Mutational analysis of a minibinder against a bacteriophage minor capsid protein

The target is a bacteriophage minor capsid protein, or possibly one domain of it: MTVSQSIIKWLKEFSPESMKHIDTDRMRGNVNFALVKEPMTNVRKYISGVEIHKDYYQFVVRLDTQTDKSCIENGSWMEQLTDWIEDRNRNRNFPDIQGGTVKTVGVSSPFFMGENGQNEALYQMTIFIEYKKGTQVK

The starting design is a helical minibinder of 82 residues: HDSSSEEERARRVYRQLQRFRRLFQQLRRADPRDRARVARLARQIRRILRAIKRLGQRDLYEILSDFFQGGVQLIRRAAARQ

Here is the predicted structure of the unmutated complex.
């Protein structure tokens, strides 16, 4: 399981009911977000053989604004996700990385790409993950 | 090598996503009555979407493509009301 797949599995823990709610007929059910890895992974290597990695991902999500109850009128869904990620970080509830130990997860400023006039909103933010790899885990 | 090839593909997808963002913002800010500029921007965005699809990023392609089509319709309606 890749780091990206681990992050996706972990993100799906965010309010499963809200994720199902996004699966309306207008959203086509199965595809509501994508995770795009940023190039240029930062790696620091130590004499012990330990490595500290910091990876960045673009989280892109499509939100349907047409449904009465599923419409996040205030655009608050992205704020809720951000708060959830920050809470997970504070409580050390991290993605399970194969061969590594997560130190930090967080978000950079969300980017709202806007509504498209057909009751859809597209939202993007950067998620970063800092994790340790090396001789301690092997 | 799989991990080197995978990183190269991620780099290309990331570049296409950044281009989409820039061009879509330009499209949204364009004067709807400037039909030539709107058409040029839309054509460029469609090329980006095809590239994302060819790179195997179907989920991203579907999200951006659906979003883009709605944005084009909005601009066309605004131009018609002028």
């Amino acid at each position: 399981m890749t780091v990206s797949q681990s992050i996706i599995k972990w993100l799906k823990e965010f309010s499963p009911e809200s994720m199902k709610h996004i699966d309306t007929d207008r959203m086509r059910g199965n595809v509501n977000f994508a995770l795009v890895k940023e190039p240029m992974t930062n790696v620091r290597k130590y004499i012990s053989g330990v490595e500290i990695h910091k990876d960045y991902y673009q989280f892109v999500v499509r939100l349907d604004t047409q449904t009465d109850k599923s419409c996040i009128e205030n655009g608050s869904w992205m704020e809720q996700l951000t708060d959830w990620i920050e809470d997970r970080n504070r409580n050390r509830n991290f993605p399970d990385i194969q061969g590594g130990t997560v130190k930090t997860v967080g978000v950079s400023s969300p980017f709202f790409m806007g509504e498209n006039g057909q009751n859809e909103a597209l939202y993007q933010m950067t998620i970063f993950i800092e994790y340790k790899k090396g001789t301690q885990v092997k | 090598h799989d991990s080197s090839s995978e990183e190269e593909r991620a780099r290309r997808v990331y570049r296409q996503l950044q281009r989409f963002r820039r061009l879509f913002q330009q499209l949204r800010r364009a004067d709807p009555r400037d039909r030539a500029r709107v058409a040029r921007l839309a054509r460029q965005i469609r090329r980006i979407l095809r590239a994302i699809k060819r790179l195997g990023q179907r989920d991203l392609y579907e999200i951006l493509s659906d979003f883009f089509q709605g944005g084009v319709q909005l601009i066309r309606r605004a131009a018609a009301r002028q």

The site is a patch of strands and adjoining loops. Helix 1 of the binder lies across target Val36, Glu38, Pro39 and Gln58, while helix 3 runs from target Ala34 past Arg62 to the turn around Asn116. All structures here are predicted, and the binding outcomes are computed from them rather than measured. Each trial modifies the best design so far, called the parent. Mutations always refer to the binder.

Trial 1 introduces E7N/I63K. Glu7 has no steady target contact, whereas Ile63 rests on target Val31, Phe33 and Ala34. The model predicts greatly impaired binding and cannot place the variant reliably. A charge on this nonpolar patch is the likelier cause, although the mutations are not separated.

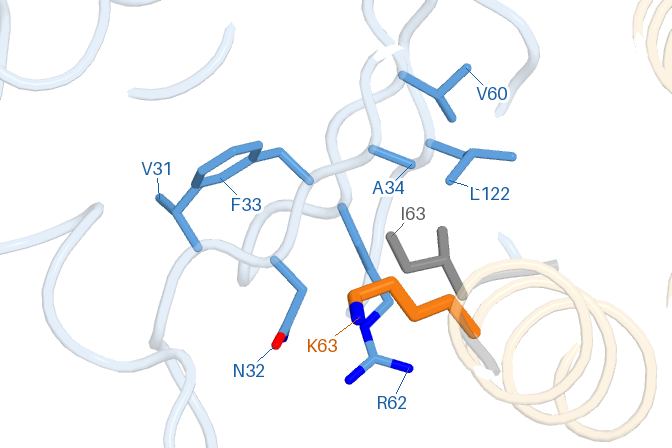
I63K near target Val31, Phe33 and Ala34, with the old side chain gray, the new one orange and target residues blue. Dashes in these pictures mark polar contacts in a single prediction; the text goes by what most predictions agree on, which may be fewer bonds.

Trial 2 makes R15N, at a helix 1 position with no steady target contact. The variant is predicted to bind more tightly and becomes the parent. Asn15 makes no contact either. Binder Tyr14 gains target Val36, while helix 3 loses contact with target Val31 and a backbone hydrogen bond to Asn116. These shifts do not explain the gain.

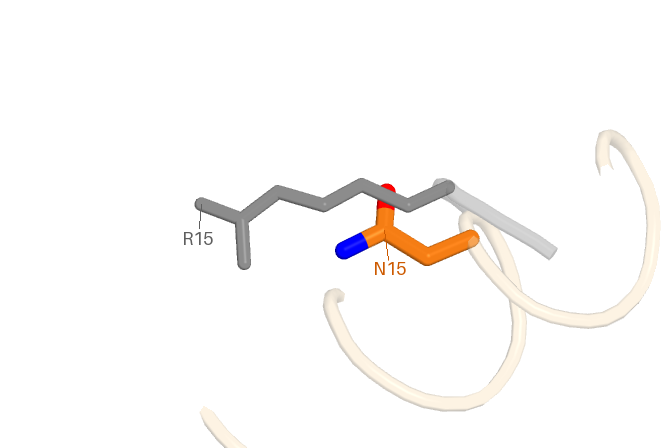
R15N, with no target residue close enough to be drawn.

Trial 3 combines E6R/Y14M. Glu6 grazes target Thr2, and Tyr14 covers target Val36, Glu38, Pro39 and Gln58. The change is computed to be neutral, so the parent stays. Arg6 has no steady partner, and Met14 keeps all but Pro39, which binder Glu7 and Ala10 now touch. A long nonpolar side chain apparently substitutes for the ring.

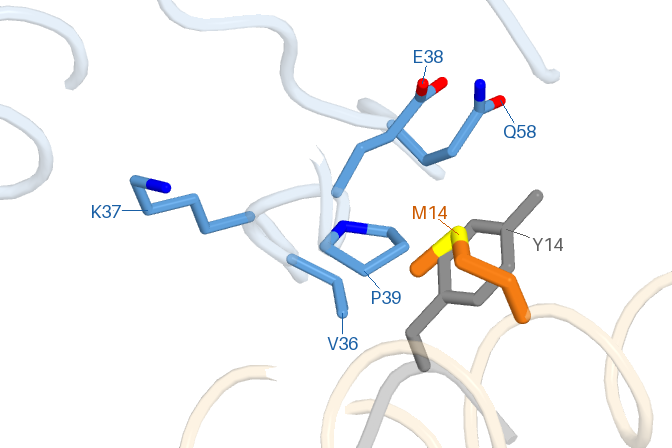
Y14M beside target Val36, Glu38, Pro39 and Gln58.

Trial 4 tests L17R/L60R/D66E. Both leucines lie against target Val36, Leu60 also meets Ala34, and Asp66 forms a salt bridge with target Arg62. Predicted binding is severely impaired, with no dependable bound arrangement. Placing arginines on a hydrophobic surface probably costs more than lengthening the acid.

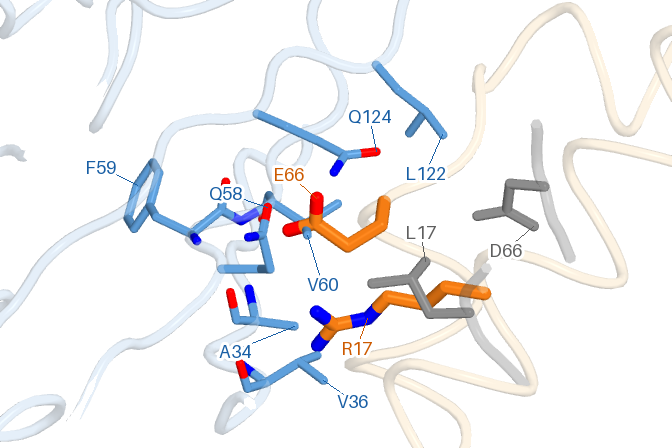
D66E and L17R, laid onto the parent's pose, near target Val36, Gln58 and Val60.

Trial 5 introduces F67R/Q73Y. Phe67 nestles among target Gly114, Glu115, Asn116, Ala121 and Leu122, with a backbone hydrogen bond to Asn116, while Gln73 only brushes target Gln118. The variant is expected to bind far more loosely, and its position is uncertain. Arginine is plausibly a poor replacement for a ring in this hollow.

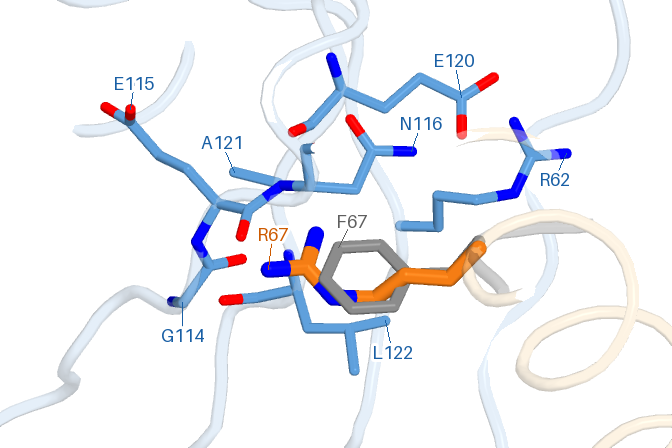
F67R, laid onto the parent's pose, near target Asn116, Ala121 and Leu122.

Trial 6 makes A10N/F20W/F67I. Ala10 touches target Lys37, Phe20 just reaches target Leu122, and Phe67 occupies the same hollow. The change is predicted to hurt binding greatly, again without a reliable complex. Branched isoleucine may fill the hollow poorly despite being hydrophobic, but the other mutations could contribute.

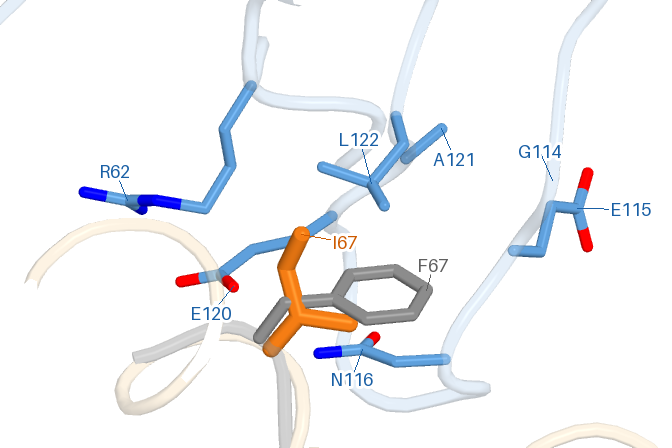
F67I, laid onto the parent's pose, near target Asn116, Ala121 and Leu122.

Trial 7 tests F24V, where the ring leans on target Asn116. The model predicts essentially unaltered binding, and the parent is kept. Val24 has no steady target contact, suggesting that the ring contributes little.

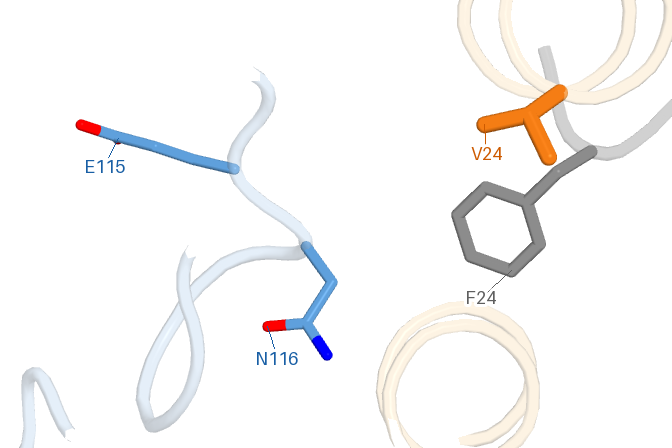
F24V near target Glu115 and Asn116.

Trial 8 combines R28H/E62Y. Arg28 hydrogen-bonds to the backbone of target Glu115 and touches Asn116, while Glu62 skims target Asn32. Predicted binding is much looser than the parent's. His28 only grazes Glu115, and Tyr62 finds no steady partner. Histidine may be too short to keep the hydrogen bond, though tyrosine could share the cost.

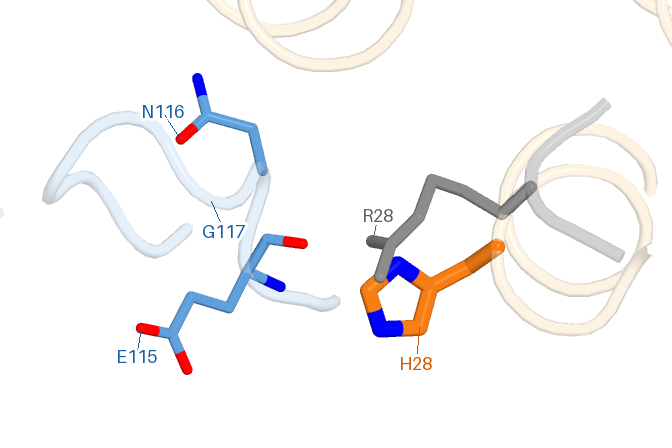
R28H near target Glu115, Asn116 and Gly117.

Trial 9 makes E62A, again at the position skimming target Asn32. The change is computed to be neutral and is not retained. Ala62 makes no steady contact, so the glutamate appears dispensable. This points tentatively to position 28 in the preceding trial.

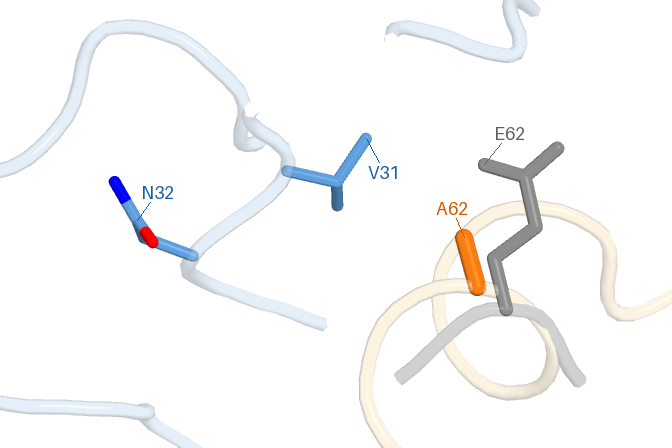
E62A near target Val31 and Asn32.

Trial 10 introduces H1N/L74S. His1 has no steady target contact, and Leu74 lies against target Gly117 and Gln118. The model predicts improved binding, and both mutations enter the parent. Asn1 remains free, while Ser74 hydrogen-bonds to the backbone of Gly117. A small hydroxyl group plausibly suits this turn, where glycine leaves the backbone accessible.

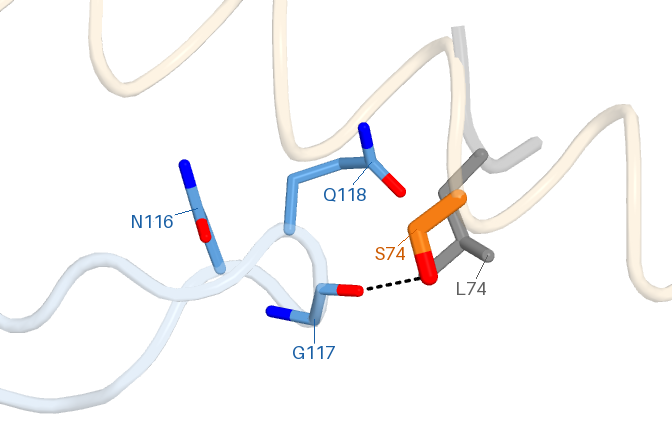
L74S beside target Asn116, Gly117 and Gln118.

Trial 11 tests A10Q, where the alanine now lightly touches target Lys37. Predicted binding is on par with the parent, which stays. Gln10 meets Lys37 more fully, but this extra contact seems to add little.

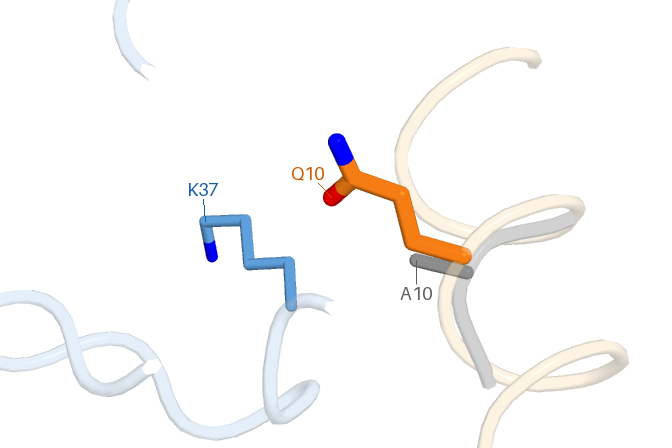
A10Q beside target Lys37.

Trial 12 combines V13W/R28H/G71H. Val13 grazes target Val36, Arg28 bonds to the target Glu115 backbone, and Gly71 skims target Asn116. The change is predicted to hurt binding. Trp13 spreads over target Val36, Lys37, Glu38 and Gln58, and His71 meets Asn116, but His28 again lacks the hydrogen bond. Binder Leu17 also loses Val36 and Leu60 loses Ala34, so the added bulk may displace useful packing.

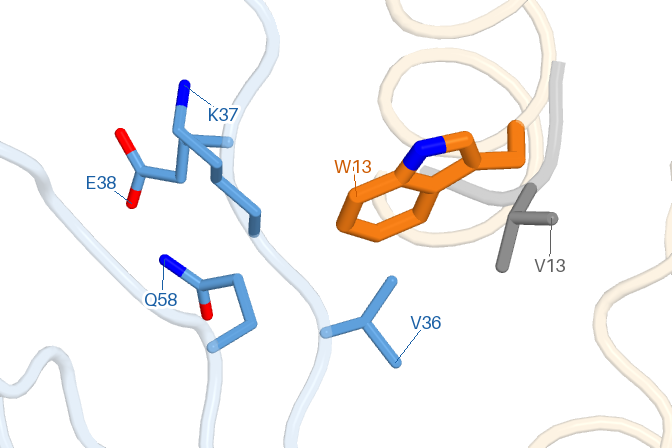
V13W against target Val36, Lys37, Glu38 and Gln58.

Trial 13 makes F24H/I63L. Phe24 touches target Asn116, and Ile63 currently spans target Val31 through Ala34. Computed binding is about unchanged, and neither mutation is kept. His24 only brushes Glu115 and Asn116, while Leu63 settles on Asn32, Phe33 and Val60. Set beside the lysine variant, this suggests that hydrophobicity matters more than exact shape at position 63.

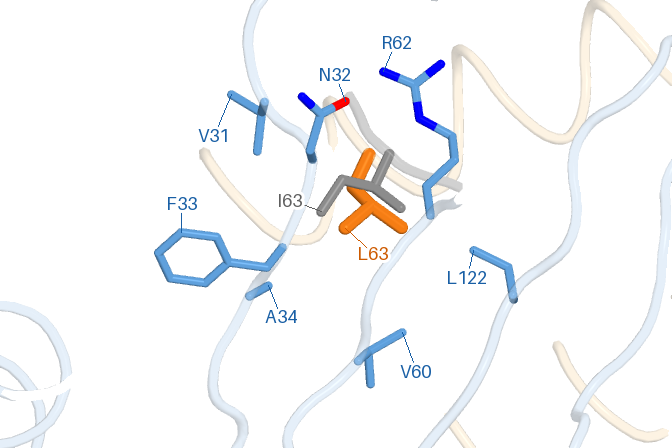
I63L near target Asn32, Phe33, Ala34 and Val60.

Trial 14 tests R28K/S74L. Arg28 and Ser74 hydrogen-bond to the backbones of target Glu115 and Gly117, respectively. The variant is expected to bind more loosely. Lys28 retains only a glancing contact with Glu115, and Leu74 touches Gly117 without bonding. Either lost bond could be responsible, and positive charge alone does not reproduce the arginine's contact.

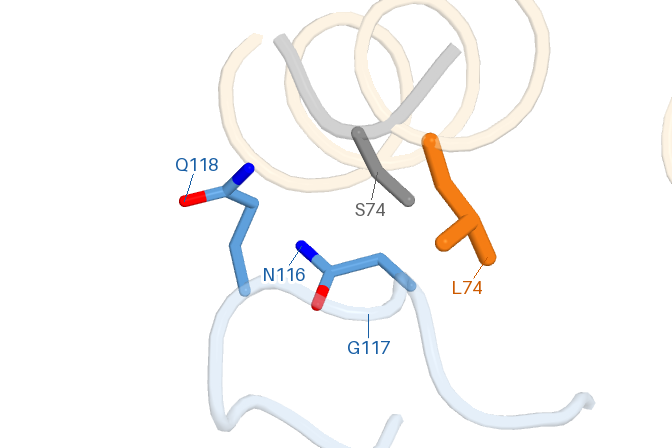
S74L beside target Asn116, Gly117 and Gln118.

Trial 15 introduces R21Y/L60Q. Arg21 rests on target Met113, and Leu60 on target Ala34 and Val36. The change is predicted to hurt binding severely. Tyr21 touches Met113 and Gln124 and Gln60 keeps the leucine's partners, but binder Leu17 loses Val36 and Asp66 loses its salt bridge. A polar amide probably suits this nonpolar patch poorly, although Tyr21 may also matter.

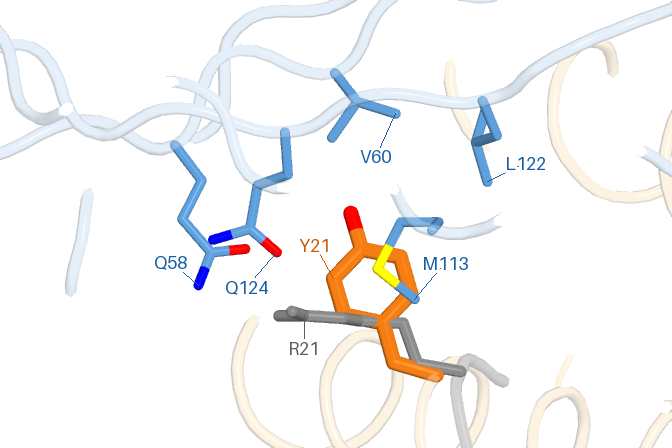
R21Y near target Gln58, Met113 and Gln124.

Trial 16 combines V13A/F20W/S65R. Val13 and Phe20 lightly touch target Val36 and Leu122, respectively, and Ser65 has no steady partner. The model predicts improved binding, and all three are carried forward. Ala13 still grazes Val36 and Arg65 stays free, while Trp20 lies against target Glu115 and Leu122. Binder Arg21 gains a salt bridge to Glu115, Arg28 shifts its hydrogen bond to the Asn116 backbone, and Phe67 loses its own bond there. The larger ring may fill a gap, though its effect is not isolated. Its presence here makes F67I the stronger suspect in trial 6.

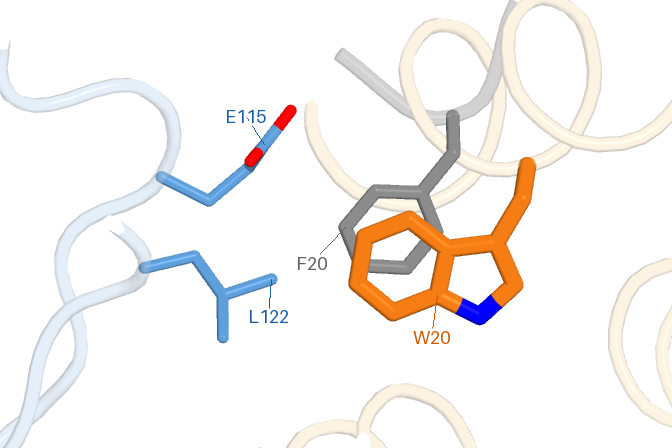
F20W beside target Glu115 and Leu122.

Trial 17 makes A10H/R28F/E62T. Ala10 touches target Lys37, Arg28 bonds to the target Asn116 backbone, and Glu62 has no steady contact. Predicted binding is looser than the parent's. His10 keeps Lys37 and Thr62 reaches target Val31, but Phe28 meets Asn116 without a hydrogen bond, and binder Trp20 and Arg21 lose Glu115. Weakened polar anchoring at this turn is a plausible cause.

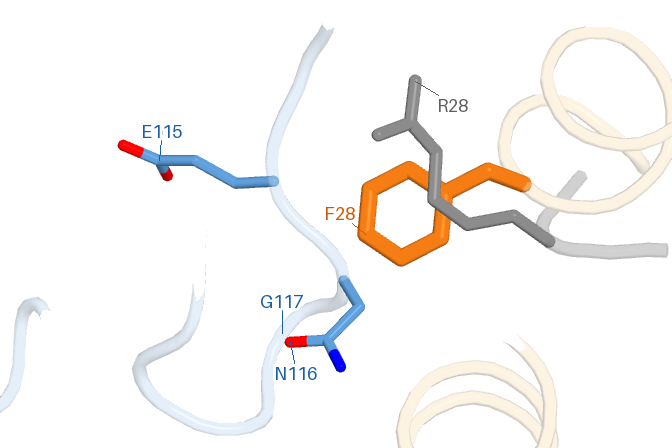
R28F near target Glu115, Asn116 and Gly117.

Trial 18 tests E7S/R65H/F67Y. Glu7 now hydrogen-bonds to target Thr41, Arg65 is free, and Phe67 fills the hollow between target Glu115 and Leu122. The change is computed to hurt binding. Ser7 and His65 have no steady contacts. Tyr67 gains hydrogen bonds to the Gly114 backbone and Asn116, but it no longer lies against Glu115, and neither do binder Trp20 and Arg21. The hydroxyl may disturb the turn, or the lost Thr41 bond may be responsible.

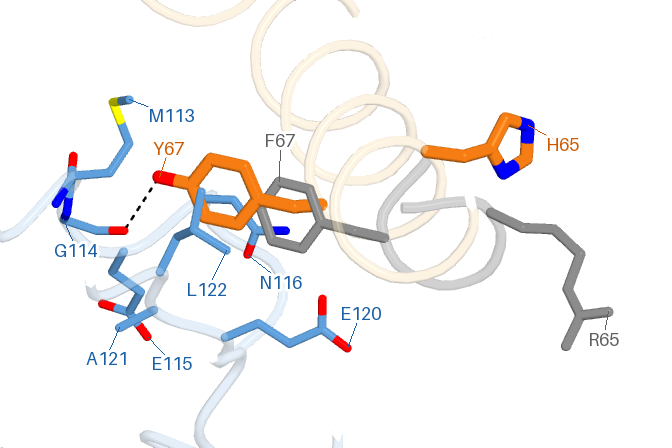
F67Y and R65H, with target Gly114, Glu115, Asn116 and Leu122.

The best design is that of trial 16, carrying H1N/V13A/R15N/F20W/S65R/L74S. It has a confidently modelled interface and is predicted to bind far better than the start: NDSSSEEERARRAYNQLQRWRRLFQQLRRADPRDRARVARLARQIRRILRAIKRLGQRDLYEILRDFFQGGVQSIRRAAARQ

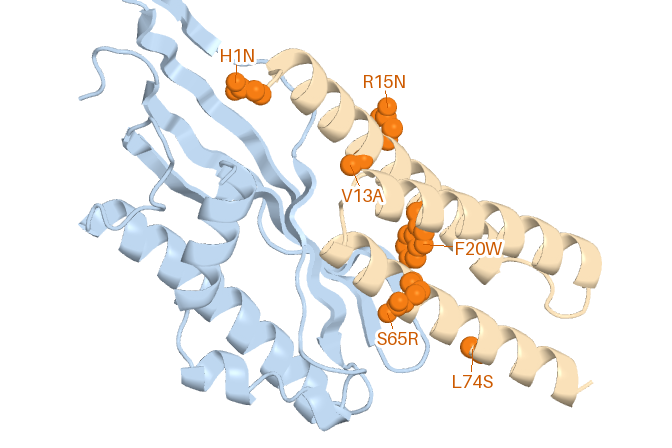
The final complex, with the target pale blue, the binder pale orange and side chains that differ from the start as orange spheres.

The predictions favor a hydrophobic center, with binder Leu17 and Leu60 over target Val36 and Ala34, isoleucine or leucine at position 63 beside target Phe33, and Phe67 against target Ala121 and Leu122. Trp20 extends this surface, and position 14 accepts tyrosine or methionine. Around it, they favor polar side chains with specific partners: Arg21 for target Glu115, Gln58 and Gln124, Asp66 for target Arg62, and Arg28 and a small serine at position 74 for the backbone of the Glu115 to Gly117 turn. Binder positions 10, 24 and 62 tolerate some substitutions. Since most mutations came in groups, these assignments remain inferences, but the predictions argue against charged or polar groups in the center, bulk at position 13, and any of the tested replacements for Arg28 or Phe67.